# A nanobody against a response regulator receiver domain

The binder covers a largely helical, hydrophobic surface, bordered by acidic side chains, on a response regulator receiver domain protein from Alphaproteobacteria. All structures and binding effects described here are computed predictions rather than experimental measurements.

Target sequence: MTAADPTCLRNKRILVVEDEMLIALAYEDMLTGLGCVPIGPAPSVERALLLLDDHVPDAAILDGNLNGQLSTPVAQRLCDGNIPFLLVTGYETMATADPVLRHARRVSKPVNPRRLLAEMVQAFCAC

Starting nanobody (VHH): QVQLQESGGGLVQAGGSLRLSCAGSGREFSDYLFAWFRQAPGKEREFVSSISLERDTTVYRDSVKGRFTIARDNAANAVYLQMNSLKPEDTAVYYCAAFNLDDYQYYWGQGTQVTVSS

Modelled complex:
């Protein structure tokens, strides 16, 4: 019984979409330590969409708000491509009206690394 | 839960060198990613360099690559920025920052002034 067994995450290409640079670097450091291959980081909706034009990641970690812009277009592109993602949100963004964000698997800020790992295993390893 | 204090700034001629230090206090210094940022008058704060947790992976802004070196000494609870071949455009207040996912919070120092005269 190891709900947080990270072995299934090895070699997965994971897109990081996060506008705060040190946070994005911390995600990449964690992903590299798990044996994942980080793609990005993409600090904006525009850059994330450009990366998705050139890459098909296995999964994504997506901030809900990028410099004041909702990440809806990125989430929609990921859904359209059947790419699983985790939406990282602050408590005030839980009230968004956008269906793709409302129905996304969420990880609330502040992010707990053990919880993030457990959510990644559940979301990224099931298919 | 880390407190940061920068030192080592000052006035230097173009082509010269300075070594900045960022002294940390608090628990689990080795659990933080560290970075240097700088801010010139009238400009936005910009990234200079970062160093990862235990792997010592470093990242540099293109304009300082090859001239600046970031290093960490976890036993001394310190991060350093060796600045060589300094140019007048390097003039700024330099800030040390720390971050980790456990806290999900930035920690900032007060800054140290670097002035490069031509």

Numbering is sequential along each chain, without an antibody scheme. Residues belong to the binder unless marked as the target's.

At the start, CDR1 residues L33 and A35 and framework residues F37 and F47 together cover target M21, L22 and L25. CDR3 residues F99, L101, Y104 and Y106 lie along the same helix and reach target K109, P110, V111 and P113. Each step modifies the parent sequence, meaning the best design so far.

## CDR3 and the acidic border

Problem: Give a verdict on Y106R: tighter, looser, or the same predicted binding?

Solution: Tighter. Y106 hydrogen-bonds to target E20 and the backbone of target L22, and touches target L22 and I23. Arginine stays against target L22 and forms a salt bridge with target E20, so charge pairing plausibly explains the gain. Elsewhere, the L53 backbone gains a hydrogen bond to target D29. Y106R is carried forward.

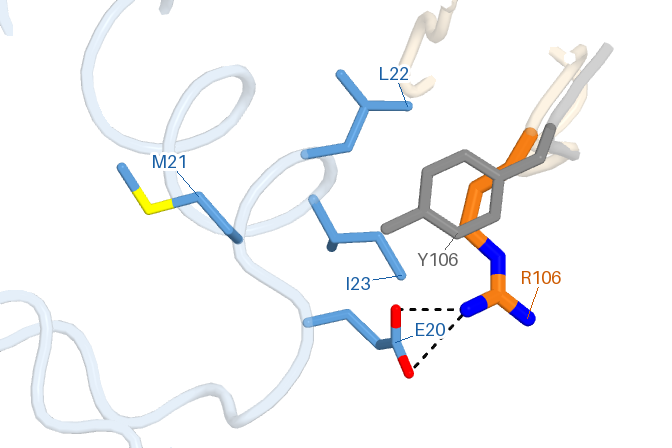
Y106R beside target E20, L22 and I23, with the old side chain gray, the new one orange and target residues blue. Here and below, any dashes link polar atoms that lie close in one sampled model; a bond that most other predictions lack is treated as absent in the text.

Problem: Is L53D/L101I/R106N deleterious to predicted binding?

Solution: Yes, severely. In CDR2, D53 brings a like charge close to target D29. I101 loses target A26 and M30, and N106 replaces the salt bridge to target E20 with a hydrogen bond. Any of these could contribute, and the parent sequence stays.

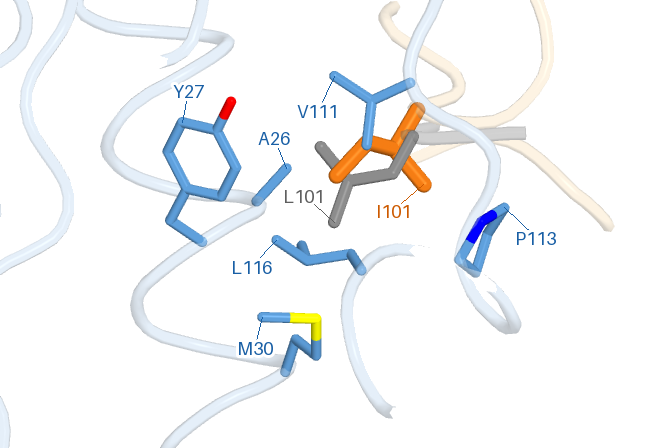
L101I among target A26, Y27, M30, V111 and P113.

Problem: Is binding expected to be tighter or looser after L53T?

Solution: Neither, really. Threonine keeps the backbone hydrogen bond to target D29 and adds one through its hydroxyl, which may merely replace a bond to water. The substitution is not kept.

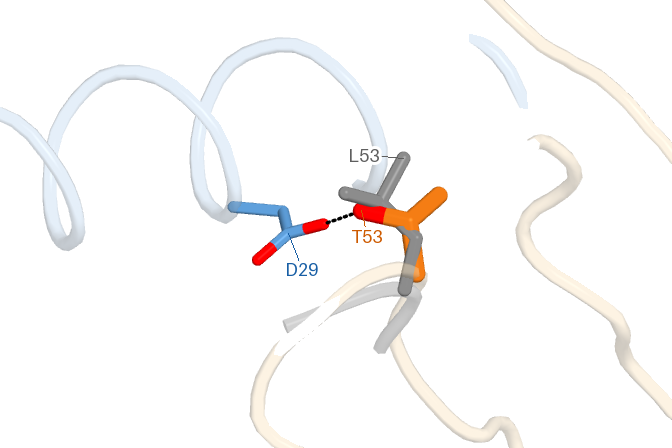
L53T beside target D29.

Problem: How does Y104N stack up against the parent sequence on modelled binding?

Solution: Behind it. Y104 rests against target I23, K109, P110 and V111 and hydrogen-bonds to target Y27. Asparagine retains only target P110, probably being too small and polar to cover this patch. Tyrosine stays.

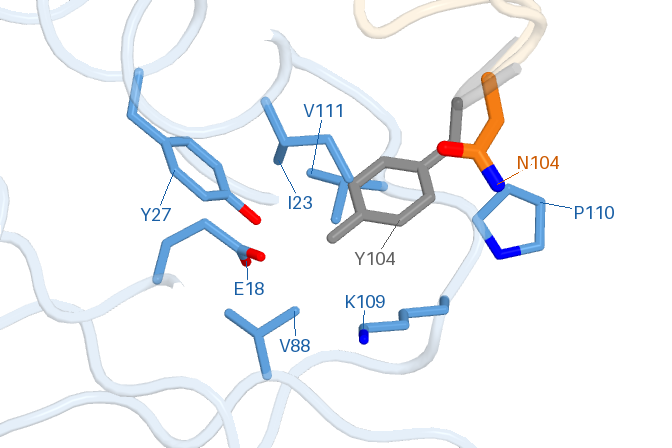
Y104N with target I23, Y27, K109, P110 and V111.

Problem: Say whether L101F/Y104F/R106Y raises predicted binding.

Solution: It doesn't; binding is flat. Both phenylalanines preserve their predecessors' packing, but the hydrogen bond to target Y27 and the salt bridge to target E20 disappear. New contacts, including Y106 against target I23, may compensate. The parent sequence is unchanged.

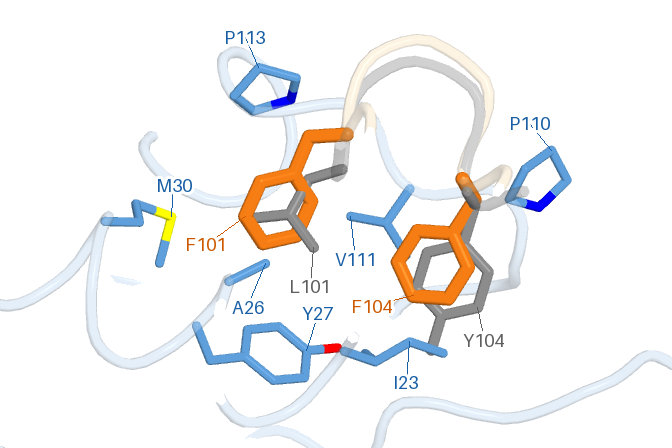
Y104F and L101F with target I23, A26, Y27, M30 and P113.

Problem: What is the computed verdict on A98V: tighter, looser, or the same binding?

Solution: The same. Either residue at this CDR3 position only grazes target L22, so the added bulk apparently finds little to cover. Alanine is retained.

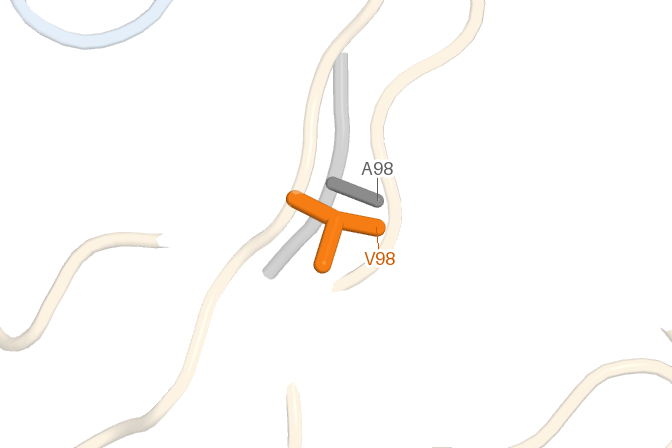
A98V, with no target residue near enough to be drawn.

Problem: Is F99L/Y104F/R106K predicted to be deleterious to binding?

Solution: No; it is highly advantageous. L99 keeps phenylalanine's contacts with target L22, I23 and A26. F104 leaves target I23, K109 and P110 to lie against target A26, Y27, V111 and P113, a largely nonpolar patch suited to a ring. K106 preserves the salt bridge with target E20 and adds target I23.

In CDR2, S52 and R55 gain hydrogen bonds to target D29 as L53 loses its own. The interface seems to resettle, and no single substitution can take the credit. All three enter the parent sequence.

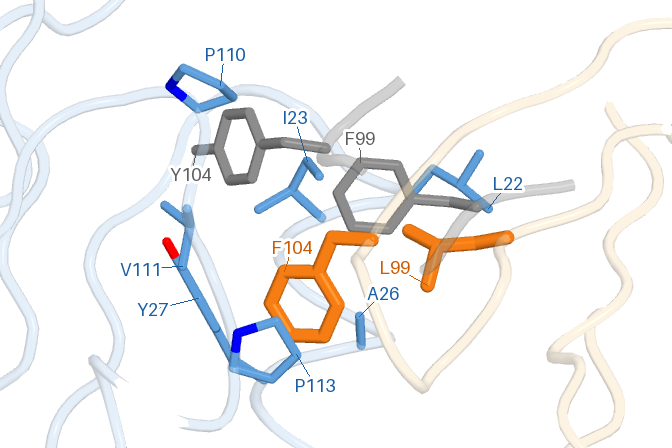
Y104F and F99L with target L22, I23, A26, Y27, V111 and P113.

## CDR2 and the target helix

Problem: Tighter or looser predicted binding after S50V/R55H/L101V?

Solution: Looser. R55 makes a salt bridge with target D29 and a hydrogen bond to its backbone, whereas the shorter, mostly neutral histidine finds no lasting contact. V101 loses target A26. These losses seem to outweigh V50's new packing against target L22 and L25, and the set is dropped.

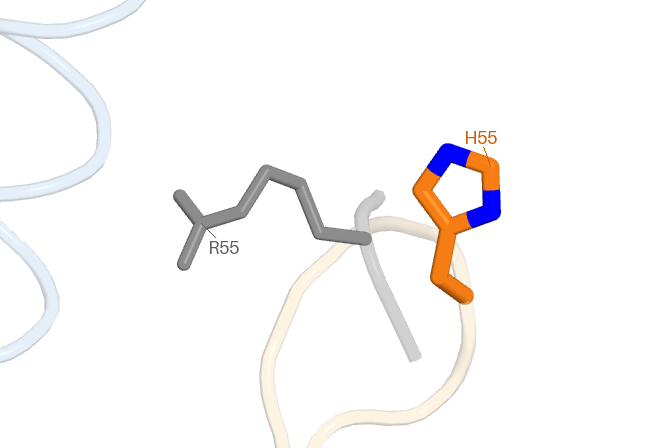
R55H, with the old binder laid onto the new pose and no target residue close enough to draw.

Problem: How does S50R compare with the parent sequence on computed binding?

Solution: It falls behind. Serine scarcely reaches target L25, while arginine lies against it and forms a salt bridge with target D29. Those gains do not explain the result. F47 loses target M21, so the long side chain may disturb neighboring packing. Serine stays.

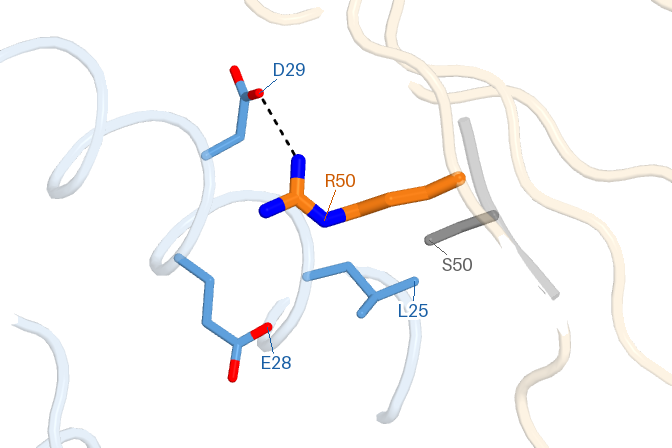
S50R beside target L25, E28 and D29.

## The loops around the hydrophobic patch

Problem: Say whether L33T/S50T/F104R raises modelled binding.

Solution: It doesn't; it lowers it sharply. In the parent sequence, L33 touches target L25, S50 sits near it, and F104 covers the patch around target Y27. Polar replacements at 33 and 104 may suit these surfaces poorly, but the variant cannot be placed reliably, so its contacts are unknown. It is discarded.

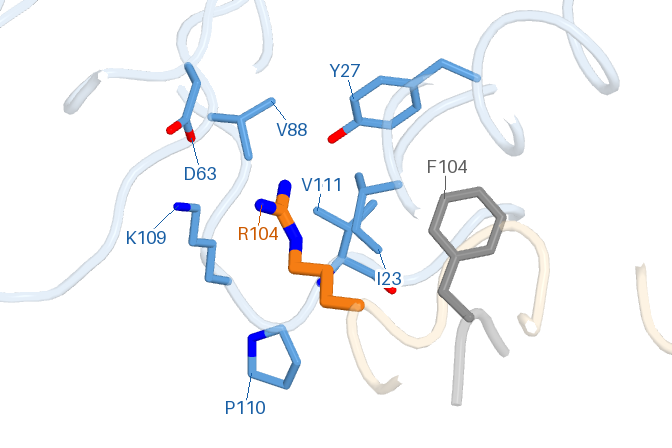
F104R, with the variant laid onto the earlier design's pose, near target I23, Y27, P110 and V111.

Problem: Give a verdict on A35F/L99I/F104Y: is predicted binding tighter, looser, or the same?

Solution: Looser. I99 and Y104 keep their predecessors' contacts, and Y104 adds target I23. Where A35 only brushes target L22, F35 presses against target L22 and L25. Meanwhile L33 loses target L25, F47 loses target M21, and S52 loses its bond to target D29. Crowding by the new ring is possible, though this step does not isolate it. Nothing is kept.

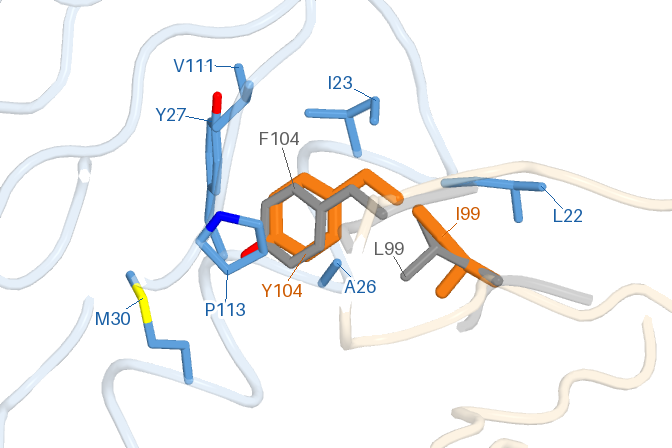
F104Y and L99I with target L22, I23, A26, Y27 and P113.

Problem: Is A35S/L101A/F104L deleterious to computed binding?

Solution: Yes, strongly. A35 lies near target L22, L101 meets target A26, and F104 spans target A26, Y27, V111 and P113. Shrinking both CDR3 side chains may remove too much hydrophobic surface, but no dependable bound arrangement emerges to confirm this. The parent sequence stands.

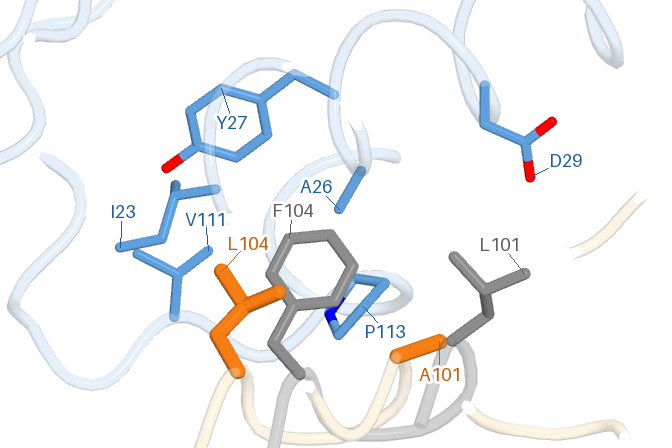
F104L and L101A with target A26, Y27, V111 and P113.

Problem: Is binding modelled as tighter or looser after S50T/S52T/A97T?

Solution: Much looser. T50 gains contact with target L25, but T52 loses serine's hydrogen bond to target D29, and T97 largely gives up alanine's contact with target L22. R55 also loses its bond to the target D29 backbone. Threonine's branching may fit poorly at one or more sites; none of the three is adopted.

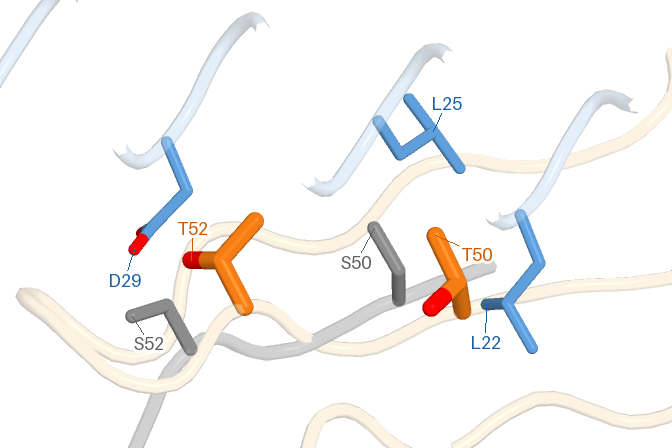
S50T and S52T near target L22, L25 and D29.

Problem: How does F104L stack up against the parent sequence on predicted binding?

Solution: Far behind it. Leucine holds target V111 and P113 but loses target A26 and Y27, and the bond from S52 to target D29 also goes. This single substitution suggests that hydrophobicity is not enough without a ring's breadth. Phenylalanine remains.

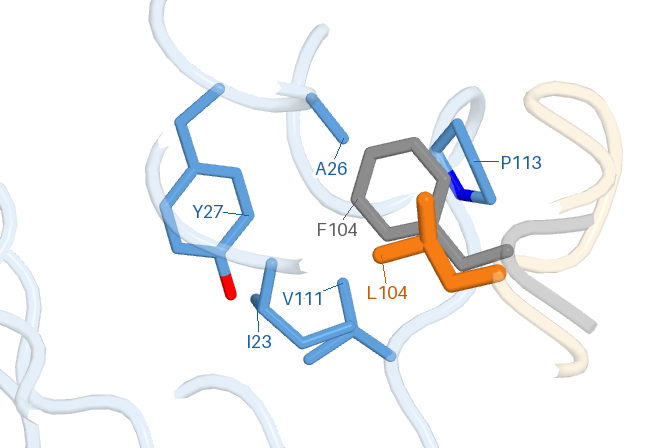
F104L among target A26, Y27, V111 and P113.

Problem: Say whether S50A is expected to raise binding.

Solution: It isn't; binding stays level. Like serine, alanine only skims target L25, and it just reaches target L22. Nearby contacts are traded, with A35 gaining target L22 and S52 losing its bond to target D29. The hydroxyl at 50 appears dispensable, but the parent sequence is unchanged.

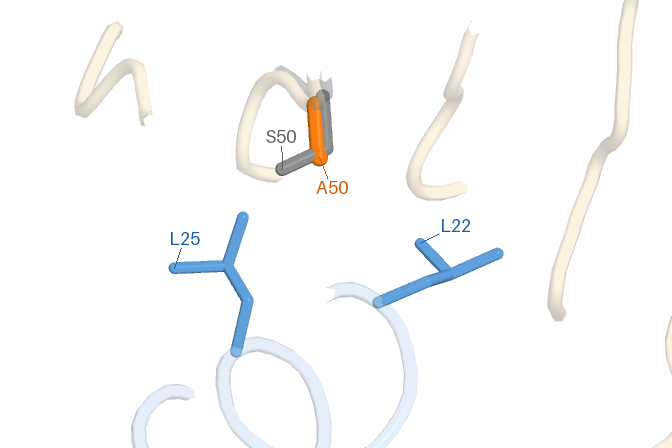
S50A near target L22 and L25, with the old binder laid onto the new pose.

Problem: What is the verdict on T57R/L99I/F104Y: tighter, looser, or the same predicted binding?

Solution: Tighter. In CDR2, T57 has no persistent partner, while the longer arginine reaches target T32. I99 still covers target L22, I23 and A26, and Y104 keeps phenylalanine's contacts. The same pair fares worse alongside A35F, suggesting that T57R helps, A35F hurts, or both. All three substitutions are kept.

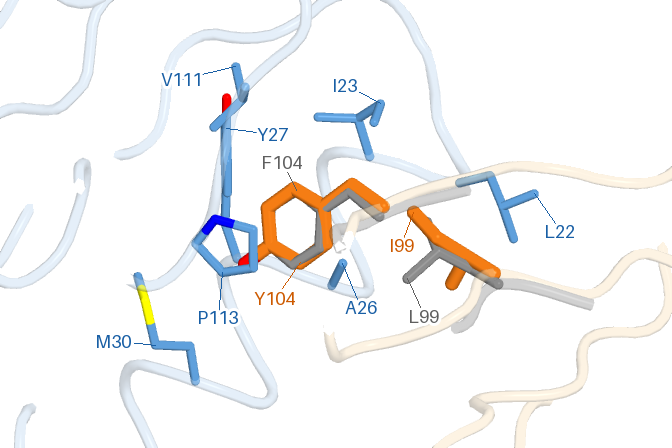
F104Y and L99I with target L22, I23, A26, Y27, V111 and P113.

## The whole interface

The best design carries the net substitutions T57R/F99I/Y106K, with position 104 back at tyrosine. It is predicted to bind far better than the starting nanobody, through a confidently modelled interface.

Final sequence: QVQLQESGGGLVQAGGSLRLSCAGSGREFSDYLFAWFRQAPGKEREFVSSISLERDRTVYRDSVKGRFTIARDNAANAVYLQMNSLKPEDTAVYYCAAINLDDYQKYWGQGTQVTVSS

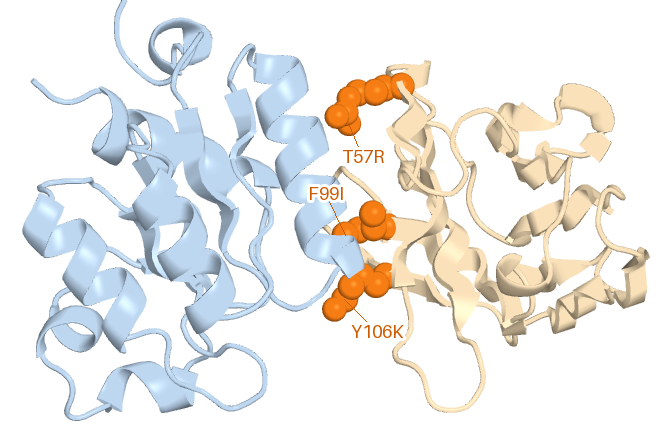
The final complex, with the target pale blue, the binder pale orange and side chains that differ from the start as orange spheres.

The predictions favor a hydrophobic center with polar partners for its acidic border. The clearest preference is for an aromatic ring at 104, phenylalanine or tyrosine, across target A26, Y27, V111 and P113. Leucine or isoleucine at 99 covers target L22, I23 and A26, supported along the helix by L33, F37, F47, A97 and L101. At the edges, the favored designs place lysine or arginine at 106 against target E20, S52 and R55 against target D29, and R57 beside target T32.

The predictions argue against asparagine or leucine at 104 and against arginine at 50, where a small residue does better despite making no salt bridge. Less certainly, because the evidence comes from combined substitutions, they also disfavor an acid near target D29, bulk at 35, shorter side chains at 101 and the loss of R55.